# Designing a minibinder against a DUF2493 domain-containing protein

The target, from a marine sediment metagenome: MKVGFTGTRQGMTDVQCARLELALKELGATEFHHGDCIGADFQAALIVQGMEGIKIVCHPPENPKFRANVPLRPGDTIFPTRHYIERNHDIVDACEHLLVAPLYNAETQRSGTWATYRYAVSRKLPITIIKR

The starting binder, 78 residues long: MRRRRRRRRRERIEELILMVRWKGRFIERLEELMKRAKKRGDKEQYRKLKFILQDEKRKLRKTIRELIEEIEEFARLA

The predicted pose of the binder on its target:
């Protein structure tokens, strides 16, 4: 299963990290798509690198200030940088399931994480929210 | 209640074990990335990763303490 991920620059809690790993195993993930941002993307990518049998697909942001630059393993891929909105849509459009790791369990308007969630809802993509 | 309290503690213990396991692998990956950064002379990335690693080790020790406490309480309710 191709699984997309969105989370915040503030990062995930330890509980969210544990739940992410469990969710990926339960979904039978074979691909993991992330945005290569500091915080949650960095944490998630390193968690997946510690798991077996999951290819990482990196969708980096244009702004180098917020880019984590997670090193690629053999077999992992990276897309050219794109504007963050288009990059987030690409992640949703490439995947069969979206994992959302928010800073707040309640949806907010000025959150890129929740904006990606809303786009996935509009595309009727299955979503799991990894509650804080 | 005694049965419900024991079940809740068992579930928490299982969660803490999962946290210890993934954090161990995460720390190993951080150490590998630090080694690579040092080898290529990337001092800024090395310092950033070292700070993250130190913080994660501190959190792991705290998680281990909580796990021990929960196991001891679970055994006391037996």
């Amino acid at each position: 299963m191709k699984v997309g991920f969105t989370g915040t620059r503030q990062g995930m809690t330890d509980v969210q990290c544990a739940r992410l790993e469990l969710a990926l195993k339960e979904l039978g993930a074979t691909e993991f798509h992330h945005g290569d941002c500091i915080g949650a993307d960095f944490q998630a990518a390193l968690i997946v690198q510690g798991m077996e049998g999951i290819k990482i697909v990196c969708h980096p942001p244009e702004n180098p200030k917020f880019r984590a630059n997670v090193p690629l393993r053999p077999g992992d891929t990276i897309f050219p940088t794109r504007h963050y909105i288009e990059r987030n849509h690409d992640i949703v459009d490439a995947c069969e399931h979206l994992l959302v790791a928010p800073l707040y369990n309640a949806e907010t308007q000025r959150s890129g994480t929740w904006a990606t969630y809303r786009y996935a809802v509009s595309r009727k993509l299955p979503i799991t929210i990894i509650k804080r | 209640m005694r049965r419900r309290r024991r079940r809740r503690r068992r579930e928490r213990i299982e969660e803490l074990i999962l946290m210890v396991r993934w954090k161990g692998r995460f720390i190993e990956r951080l150490e590998e990335l630090m080694k690579r950064a040092k080898k290529r002379g990337d001092k800024e990335q090395y310092r950033k990763l070292k700070f993250i690693l130190q913080d994660e080790k501190r959190k792991l020790r705290k998680t281990i303490r909580e796990l021990i406490e929960e196991i001891e309480e679970f055994a006391r309710l037996a």

The site lay mainly on two helical stretches of the target. One carried D14, V15, C17, A18, R19, E21 and L22, the other F42, Q43, L46, I47, Q49 and G50, with loop residues M12, T13 and P71 nearby. The binder met this surface chiefly through its first helix. All structures and binding effects described here were computed, and none was measured.

## Round 1: F26Y

With F26Y, predicted affinity for the target improved. On the binder's first helix, F26 had rested against target Q43, L46 and I47, and tyrosine kept the same partners. Its hydroxyl may have suited a patch that mixed a polar amide with hydrocarbon, although no new hydrogen bond appeared to account for the gain. This variant became the running best.

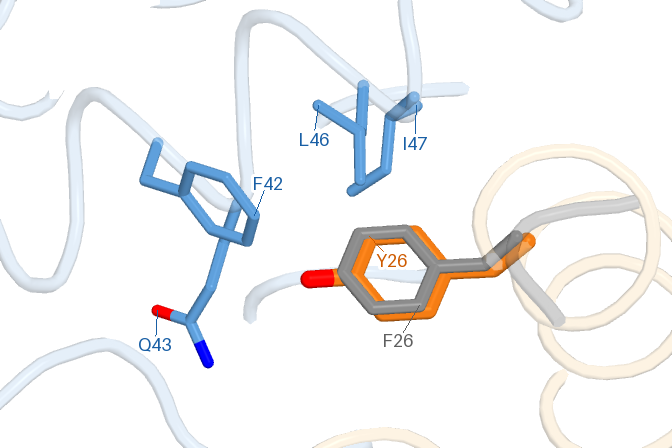
F26Y beside target F42, Q43, L46 and I47, with the old side chain in gray, the new one in orange and target residues in blue. The close-ups each come from a single predicted structure, whose polar contacts are dashed; only those that persist from model to model count as bonds in the text.

## Round 2: L18F

The model indicated that L18F greatly weakened the interface. Binder L18 had made a hydrophobic contact with target L22, but the variant could not be placed reliably on the target. A rigid aromatic ring may have been too bulky for the space leucine occupied, so leucine stayed.

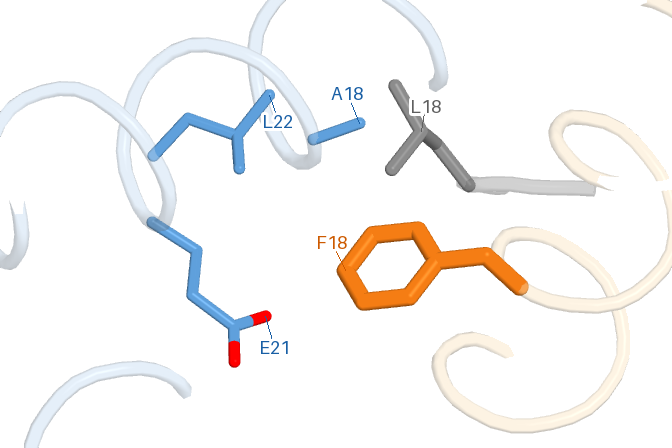
L18F with target A18, E21 and L22.

## Round 3: Y26V

The Y26V variant looked, in prediction, like a far worse binder than the running best. Tyrosine had spanned target Q43, L46 and I47, whereas valine yielded no dependable binding geometry. Short and branched near the backbone, it probably lacked the reach to cover this patch. Y26 was retained.

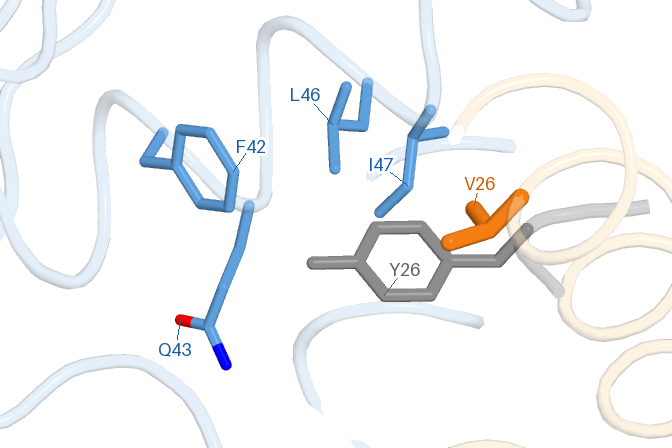
Y26V with target F42, Q43, L46 and I47.

## Round 4: I52L

I52L seemed to leave computed affinity about where it was. Both isomers only grazed target F42 from the binder's second helix, so their shapes probably mattered little. Elsewhere, binder L18 lost its contact with target L22 at no evident cost. The mutation was not kept.

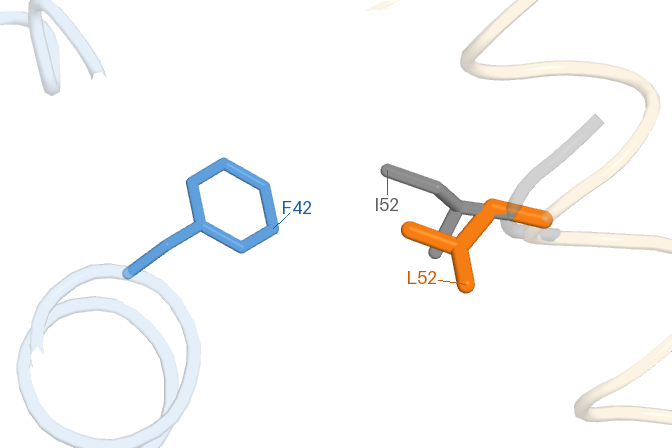
I52L near target F42.

## Round 5: W22V

Under W22V, predicted affinity rose sharply. Binder W22 had lain against target D14, C17, A18 and I47 and hydrogen-bonded to the backbone of D14. Valine gave up D14, kept the other partners and added target E21. Meanwhile, binder L18 and M19 gained contacts with target A18, and binder K23 settled against target D14.

Removing the large ring plausibly let the helix sit more snugly, which outweighed the lost hydrogen bond. This variant became the running best.

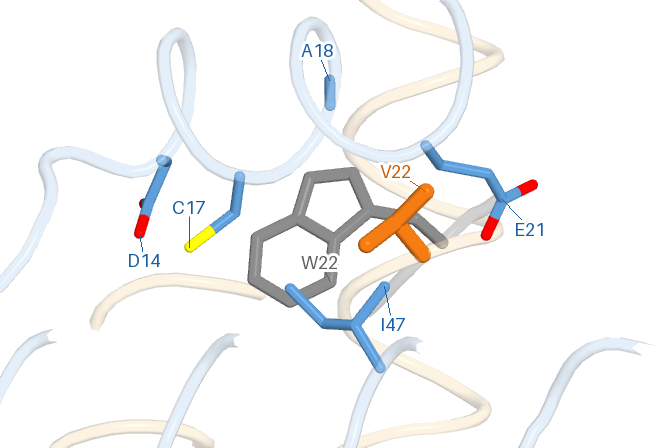
W22V with target D14, C17, A18, E21 and I47.

## Round 6: L30N + L49I

After L30N + L49I, predicted affinity was essentially maintained. Binder L30 had leaned on target F42 and L46, which the polar asparagine only brushed. On the second helix, isoleucine at position 49 lost leucine's marginal contact with target F42. These hydrophobic contacts appeared to contribute little, and neither mutation was adopted.

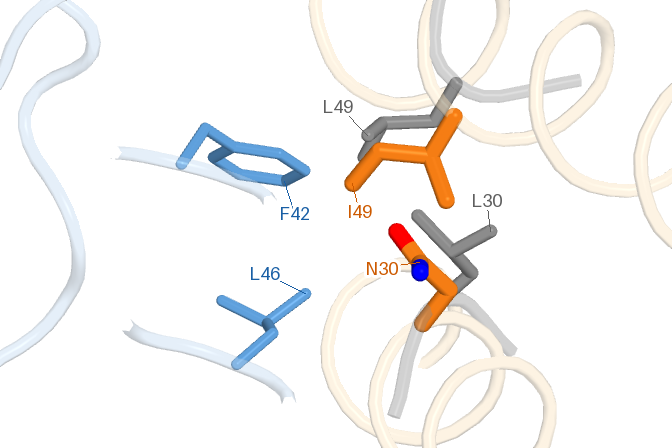
L30N + L49I near target F42 and L46.

## Round 7: M19Y + V22K

According to the model, M19Y + V22K severely weakened the interface. Binder M19 had touched target D14, V15 and A18, and binder V22 had fitted against target C17, A18, E21 and I47. The variant had no trustworthy docked arrangement. Tyrosine may have crowded the target helix, or lysine may have forced a charge into a largely nonpolar spot, but the two effects could not be separated. Both mutations were discarded.

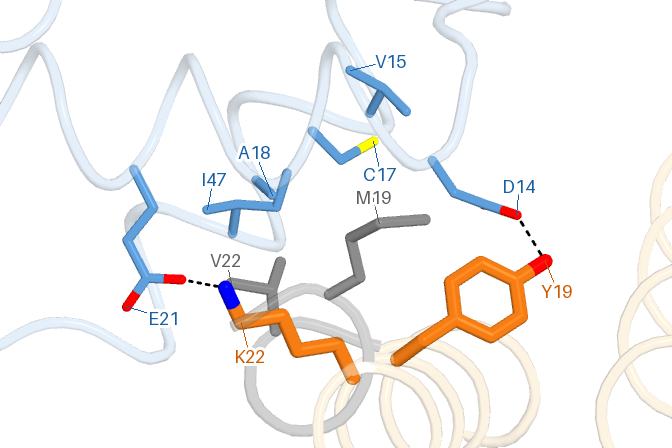
M19Y + V22K with target D14, V15, C17, A18, E21 and I47.

## Round 8: V20I

The V20I variant was predicted to bind about as well as the running best. Although position 20 sat between interface residues on the first helix, neither side chain made lasting contact with the target. Neighbors in a helix point in different directions, so the extra carbon probably faced away. V20 remained.

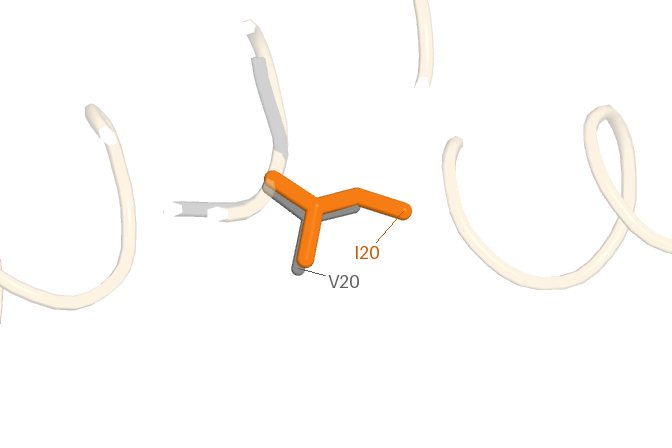
V20I, with no target residue close enough to be drawn.

## Round 9: Y26M + R36W

Y26M + R36W appeared to leave modelled affinity roughly unchanged. In the running best, binder Y26 touched target Q43 and L46, and the flexible methionine reached those as well as C17 and I47. Tryptophan at binder position 36 met target P71, where arginine had found no regular partner, while binder L33 lost target L46.

Position 26 thus seemed to need reach more than an aromatic ring, although W36 could have masked a cost. The pair was not carried forward.

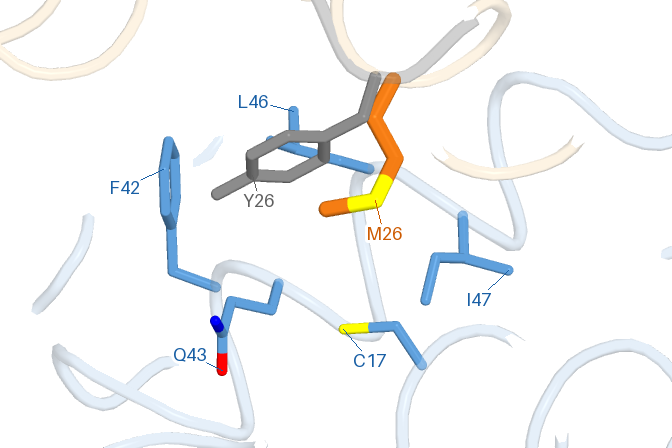
Y26M with target C17, F42, Q43, L46 and I47.

## Round 10: L33Q

Under L33Q, predicted affinity held about steady. Binder L33 had contacted target L46 and P71, and glutamine kept only P71. This end of the interface apparently tolerated a polar side chain, perhaps because it was partly exposed to water. The running best kept L33.

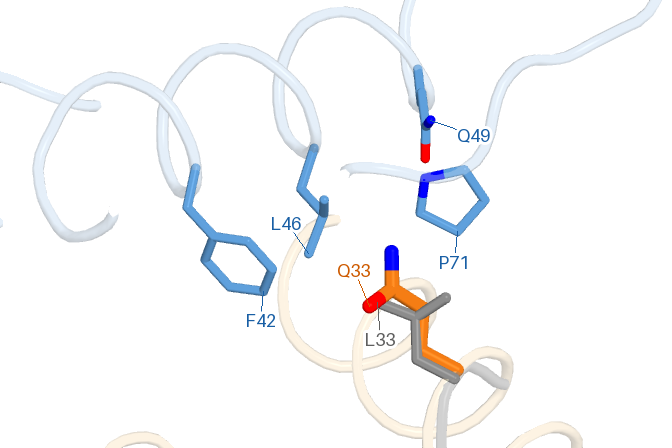
L33Q with target F42, L46, Q49 and P71.

## Round 11: L18P + V22A

With L18P + V22A, predicted affinity worsened. Proline at binder position 18 only skimmed target A18 and L22, where leucine had made firm contact. Alanine at position 22 kept target C17 but lost A18, E21 and I47. The binder also lost its E15 salt bridge to target R19, along with M19's contact with target A18 and K23's packing against target D14.

A new salt bridge from binder R21 to target E21, and new contacts from binder R25 to target E21 and I47, did not compensate. Proline's tendency to distort helices and alanine's small size were both plausible causes. Neither mutation was kept.

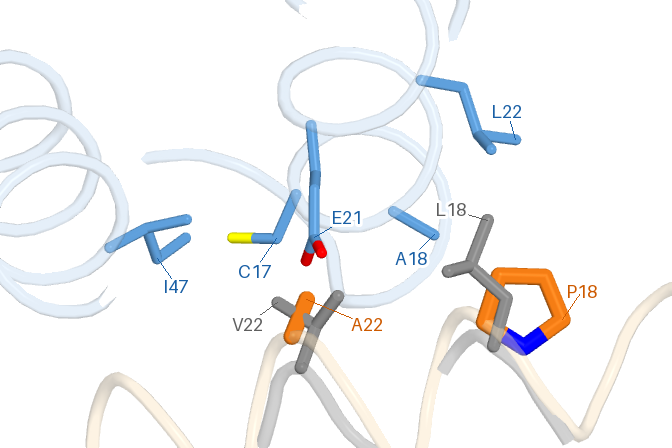
L18P + V22A with target C17, A18, E21, L22 and I47.

## Round 12: K23Y

The model suggested that K23Y weakened the interface. Binder K23 had lain alongside target D14 and formed a salt bridge with it. Tyrosine touched target D14 and C17 but offered no positive charge. Binder T63 gained a hydrogen bond to D14, and binder E56 no longer sat close to that like charge, yet the variant still fared worse. The salt bridge was probably worth more than these gains, and K23 stayed.

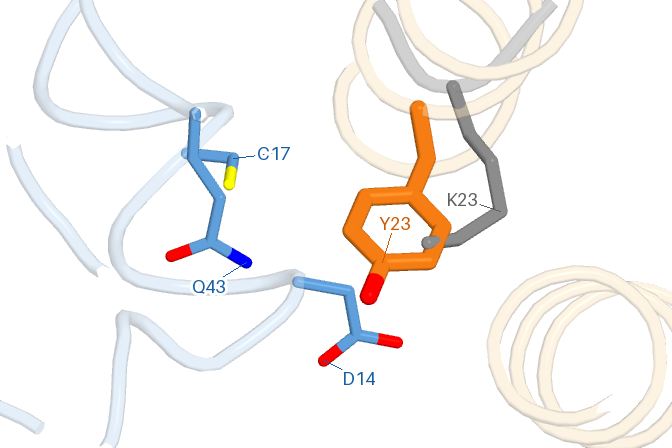
K23Y with target D14, C17 and Q43.

## Round 13: M19A + K59M

The M19A + K59M variant looked like a better binder than the running best in the prediction. Alanine at binder position 19 kept target D14 while giving up V15 and A18. On the second helix, K59 had just reached target D14, and methionine lightly touched M12, T13 and D14. Binder K23 gained contact with target C17 and binder E56 hydrogen-bonded to target Q43, although binder R12 came near the like-charged target R19.

These shifts suggested a small reseating of the binder, for which neither mutation could be credited alone. Both entered the new running best.

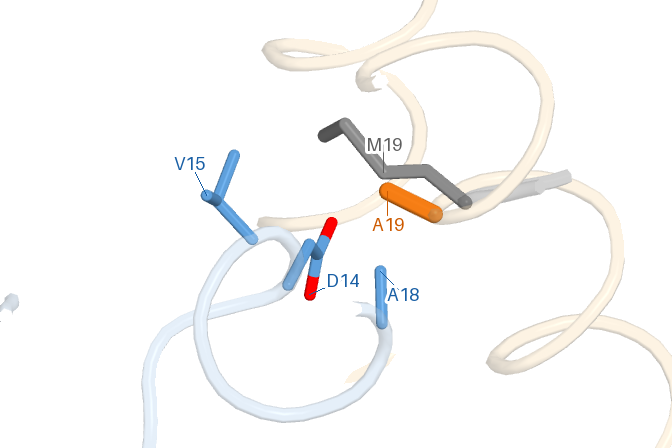
M19A with target D14, V15 and A18.

## Round 14: E11A + R36E

E11A + R36E left expected affinity much as it was. These positions flanked the binding stretch of the first helix, and neither engaged the target consistently before or after. That probably explained why removing one charge and reversing another mattered so little. The running best was unchanged.

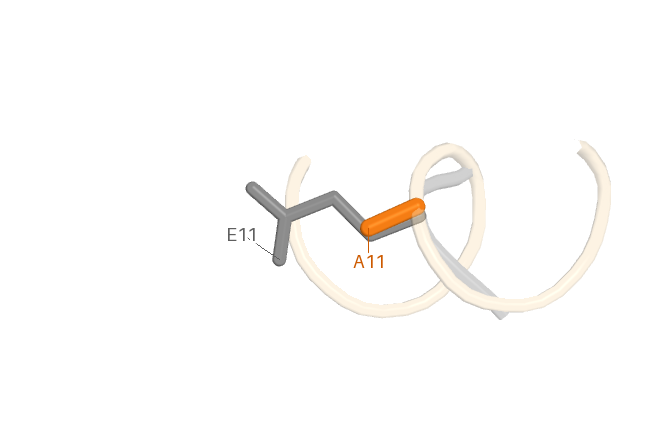
E11A, with no target residue near enough to be shown.

## Round 15: Q45R

Under Q45R, computed affinity stayed about level. On the second helix, Q45 had had no persistent target partner. The longer arginine hydrogen-bonded to the backbone of target A68 and N69 and rested against N69, while binder L18 regained target L22. Such peripheral hydrogen bonds may barely repay the cost of displacing water and fixing a flexible side chain. The mutation was not adopted.

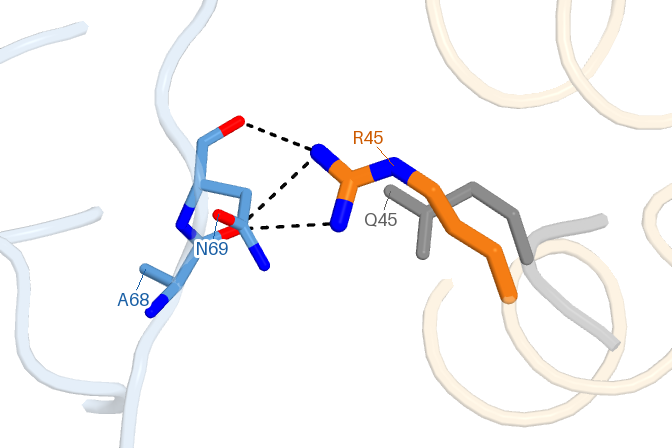
Q45R with target A68 and N69.

## Round 16: A19Q + V22A

After A19Q + V22A, predicted affinity was much worse. Binder A19 had sat against target D14, and binder V22 against target C17, E21 and I47, but the variant produced no credible complex. Alanine may have underfilled position 22, consistent with round 11, though it was never tested alone. Glutamine may also have fitted poorly at position 19, but size alone was a weak explanation, since methionine had been accommodated there. Both mutations were dropped.

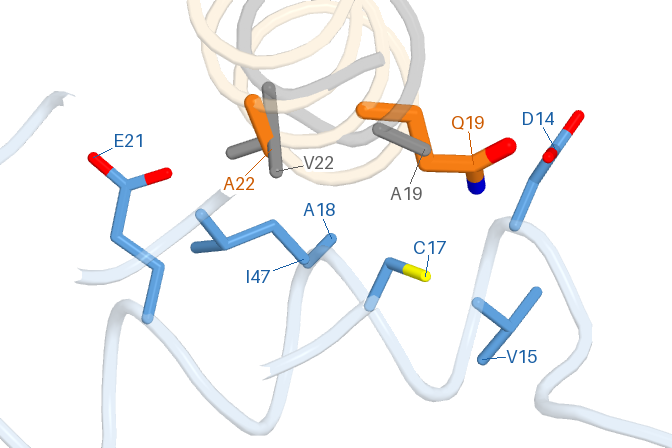
A19Q + V22A with target D14, V15, C17, A18, E21 and I47.

## Round 17: E15A + K23M

In the model, E15A + K23M drastically weakened the interface. Binder E15 had touched target V15 and formed a salt bridge with target R19, while binder K23 had touched target C17 and paired with target D14. Neither replacement could form a salt bridge, and the binder's position became uncertain. These charge pairs may have held the helix in register, although their separate shares remained unknown. E15 and K23 were retained.

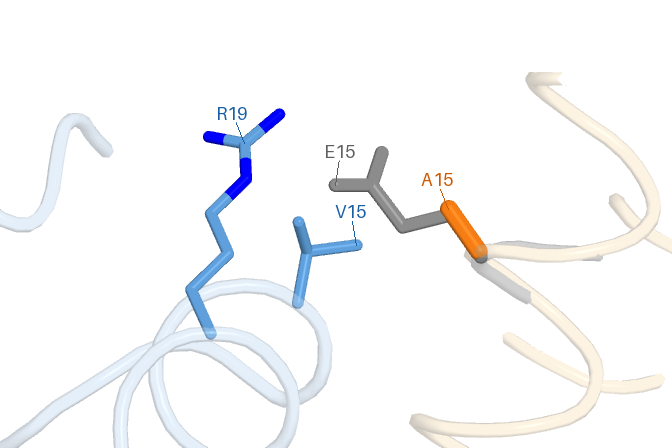
E15A with target V15 and R19, the variant laid onto the earlier design's pose.

## Round 18: M34I

The M34I variant was predicted to be neither a clearly better nor a clearly worse binder than the running best. Neither side chain at this first-helix position stayed in contact with the target. Binder L49 gained contact with target F42, but to no evident benefit, and the mutation was not kept.

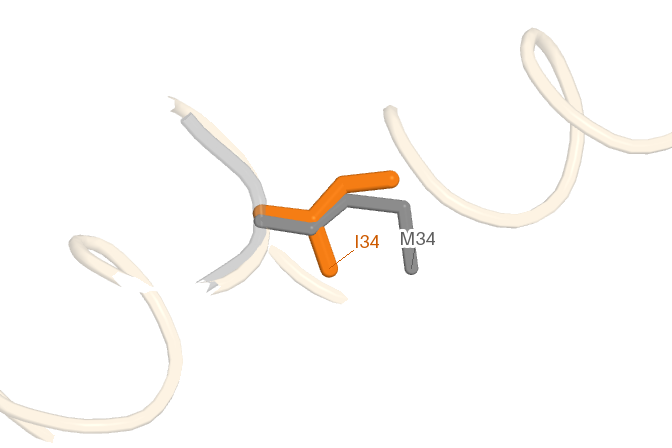
M34I, with no target residue within drawing range.

## The final design

The best design overall came from round 13 and carried M19A + W22V + F26Y + K59M. It was predicted to bind far better than the starting design, and its interface was modelled with confidence.

Its sequence: MRRRRRRRRRERIEELILAVRVKGRYIERLEELMKRAKKRGDKEQYRKLKFILQDEKRMLRKTIRELIEEIEEFARLA

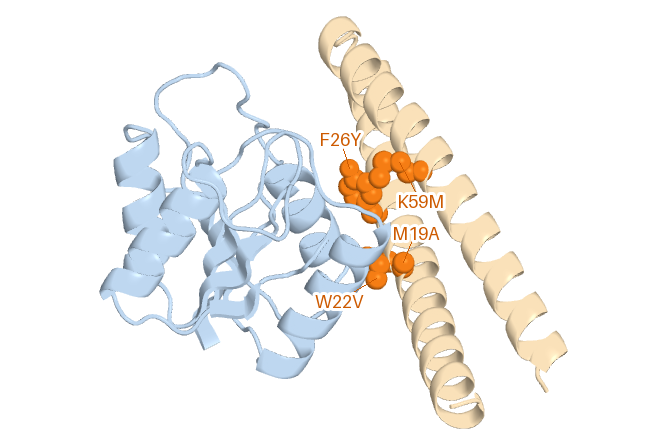
The final complex, with the target in pale blue, the binder in pale orange and side chains that differ from the start as orange spheres.

## What this target wants from a binder

The predictions favored a helix with side chains sized to each patch. Binder position 22 did best with compact, nonpolar valine against target C17, E21 and I47. Tryptophan was much poorer there, and every pair containing alanine or lysine at that position lost ground. Position 26 needed reach across target Q43, L46 and I47: tyrosine was preferred to phenylalanine, methionine was tolerated alongside R36W, and valine fared very badly. Position 18, beside target A18 and L22, favored leucine over phenylalanine, and proline there was suspect. Alanine suited position 19 when accompanied by K59M.

The predictions also favored complementary charges, with binder K23 facing target D14 and, on less direct evidence, binder E15 facing target R19. Binder R25 paired with target E21 and binder R29 hydrogen-bonded to target Q49, but neither was varied. Changes at binder positions 11, 20, 30, 33, 34, 36, 45, 49 and 52 made little difference, even when they added contacts. The changes to avoid, on these predictions, were extra bulk at 18 or 22, a short side chain at 26, and loss of the charge pairs at 15 and 23.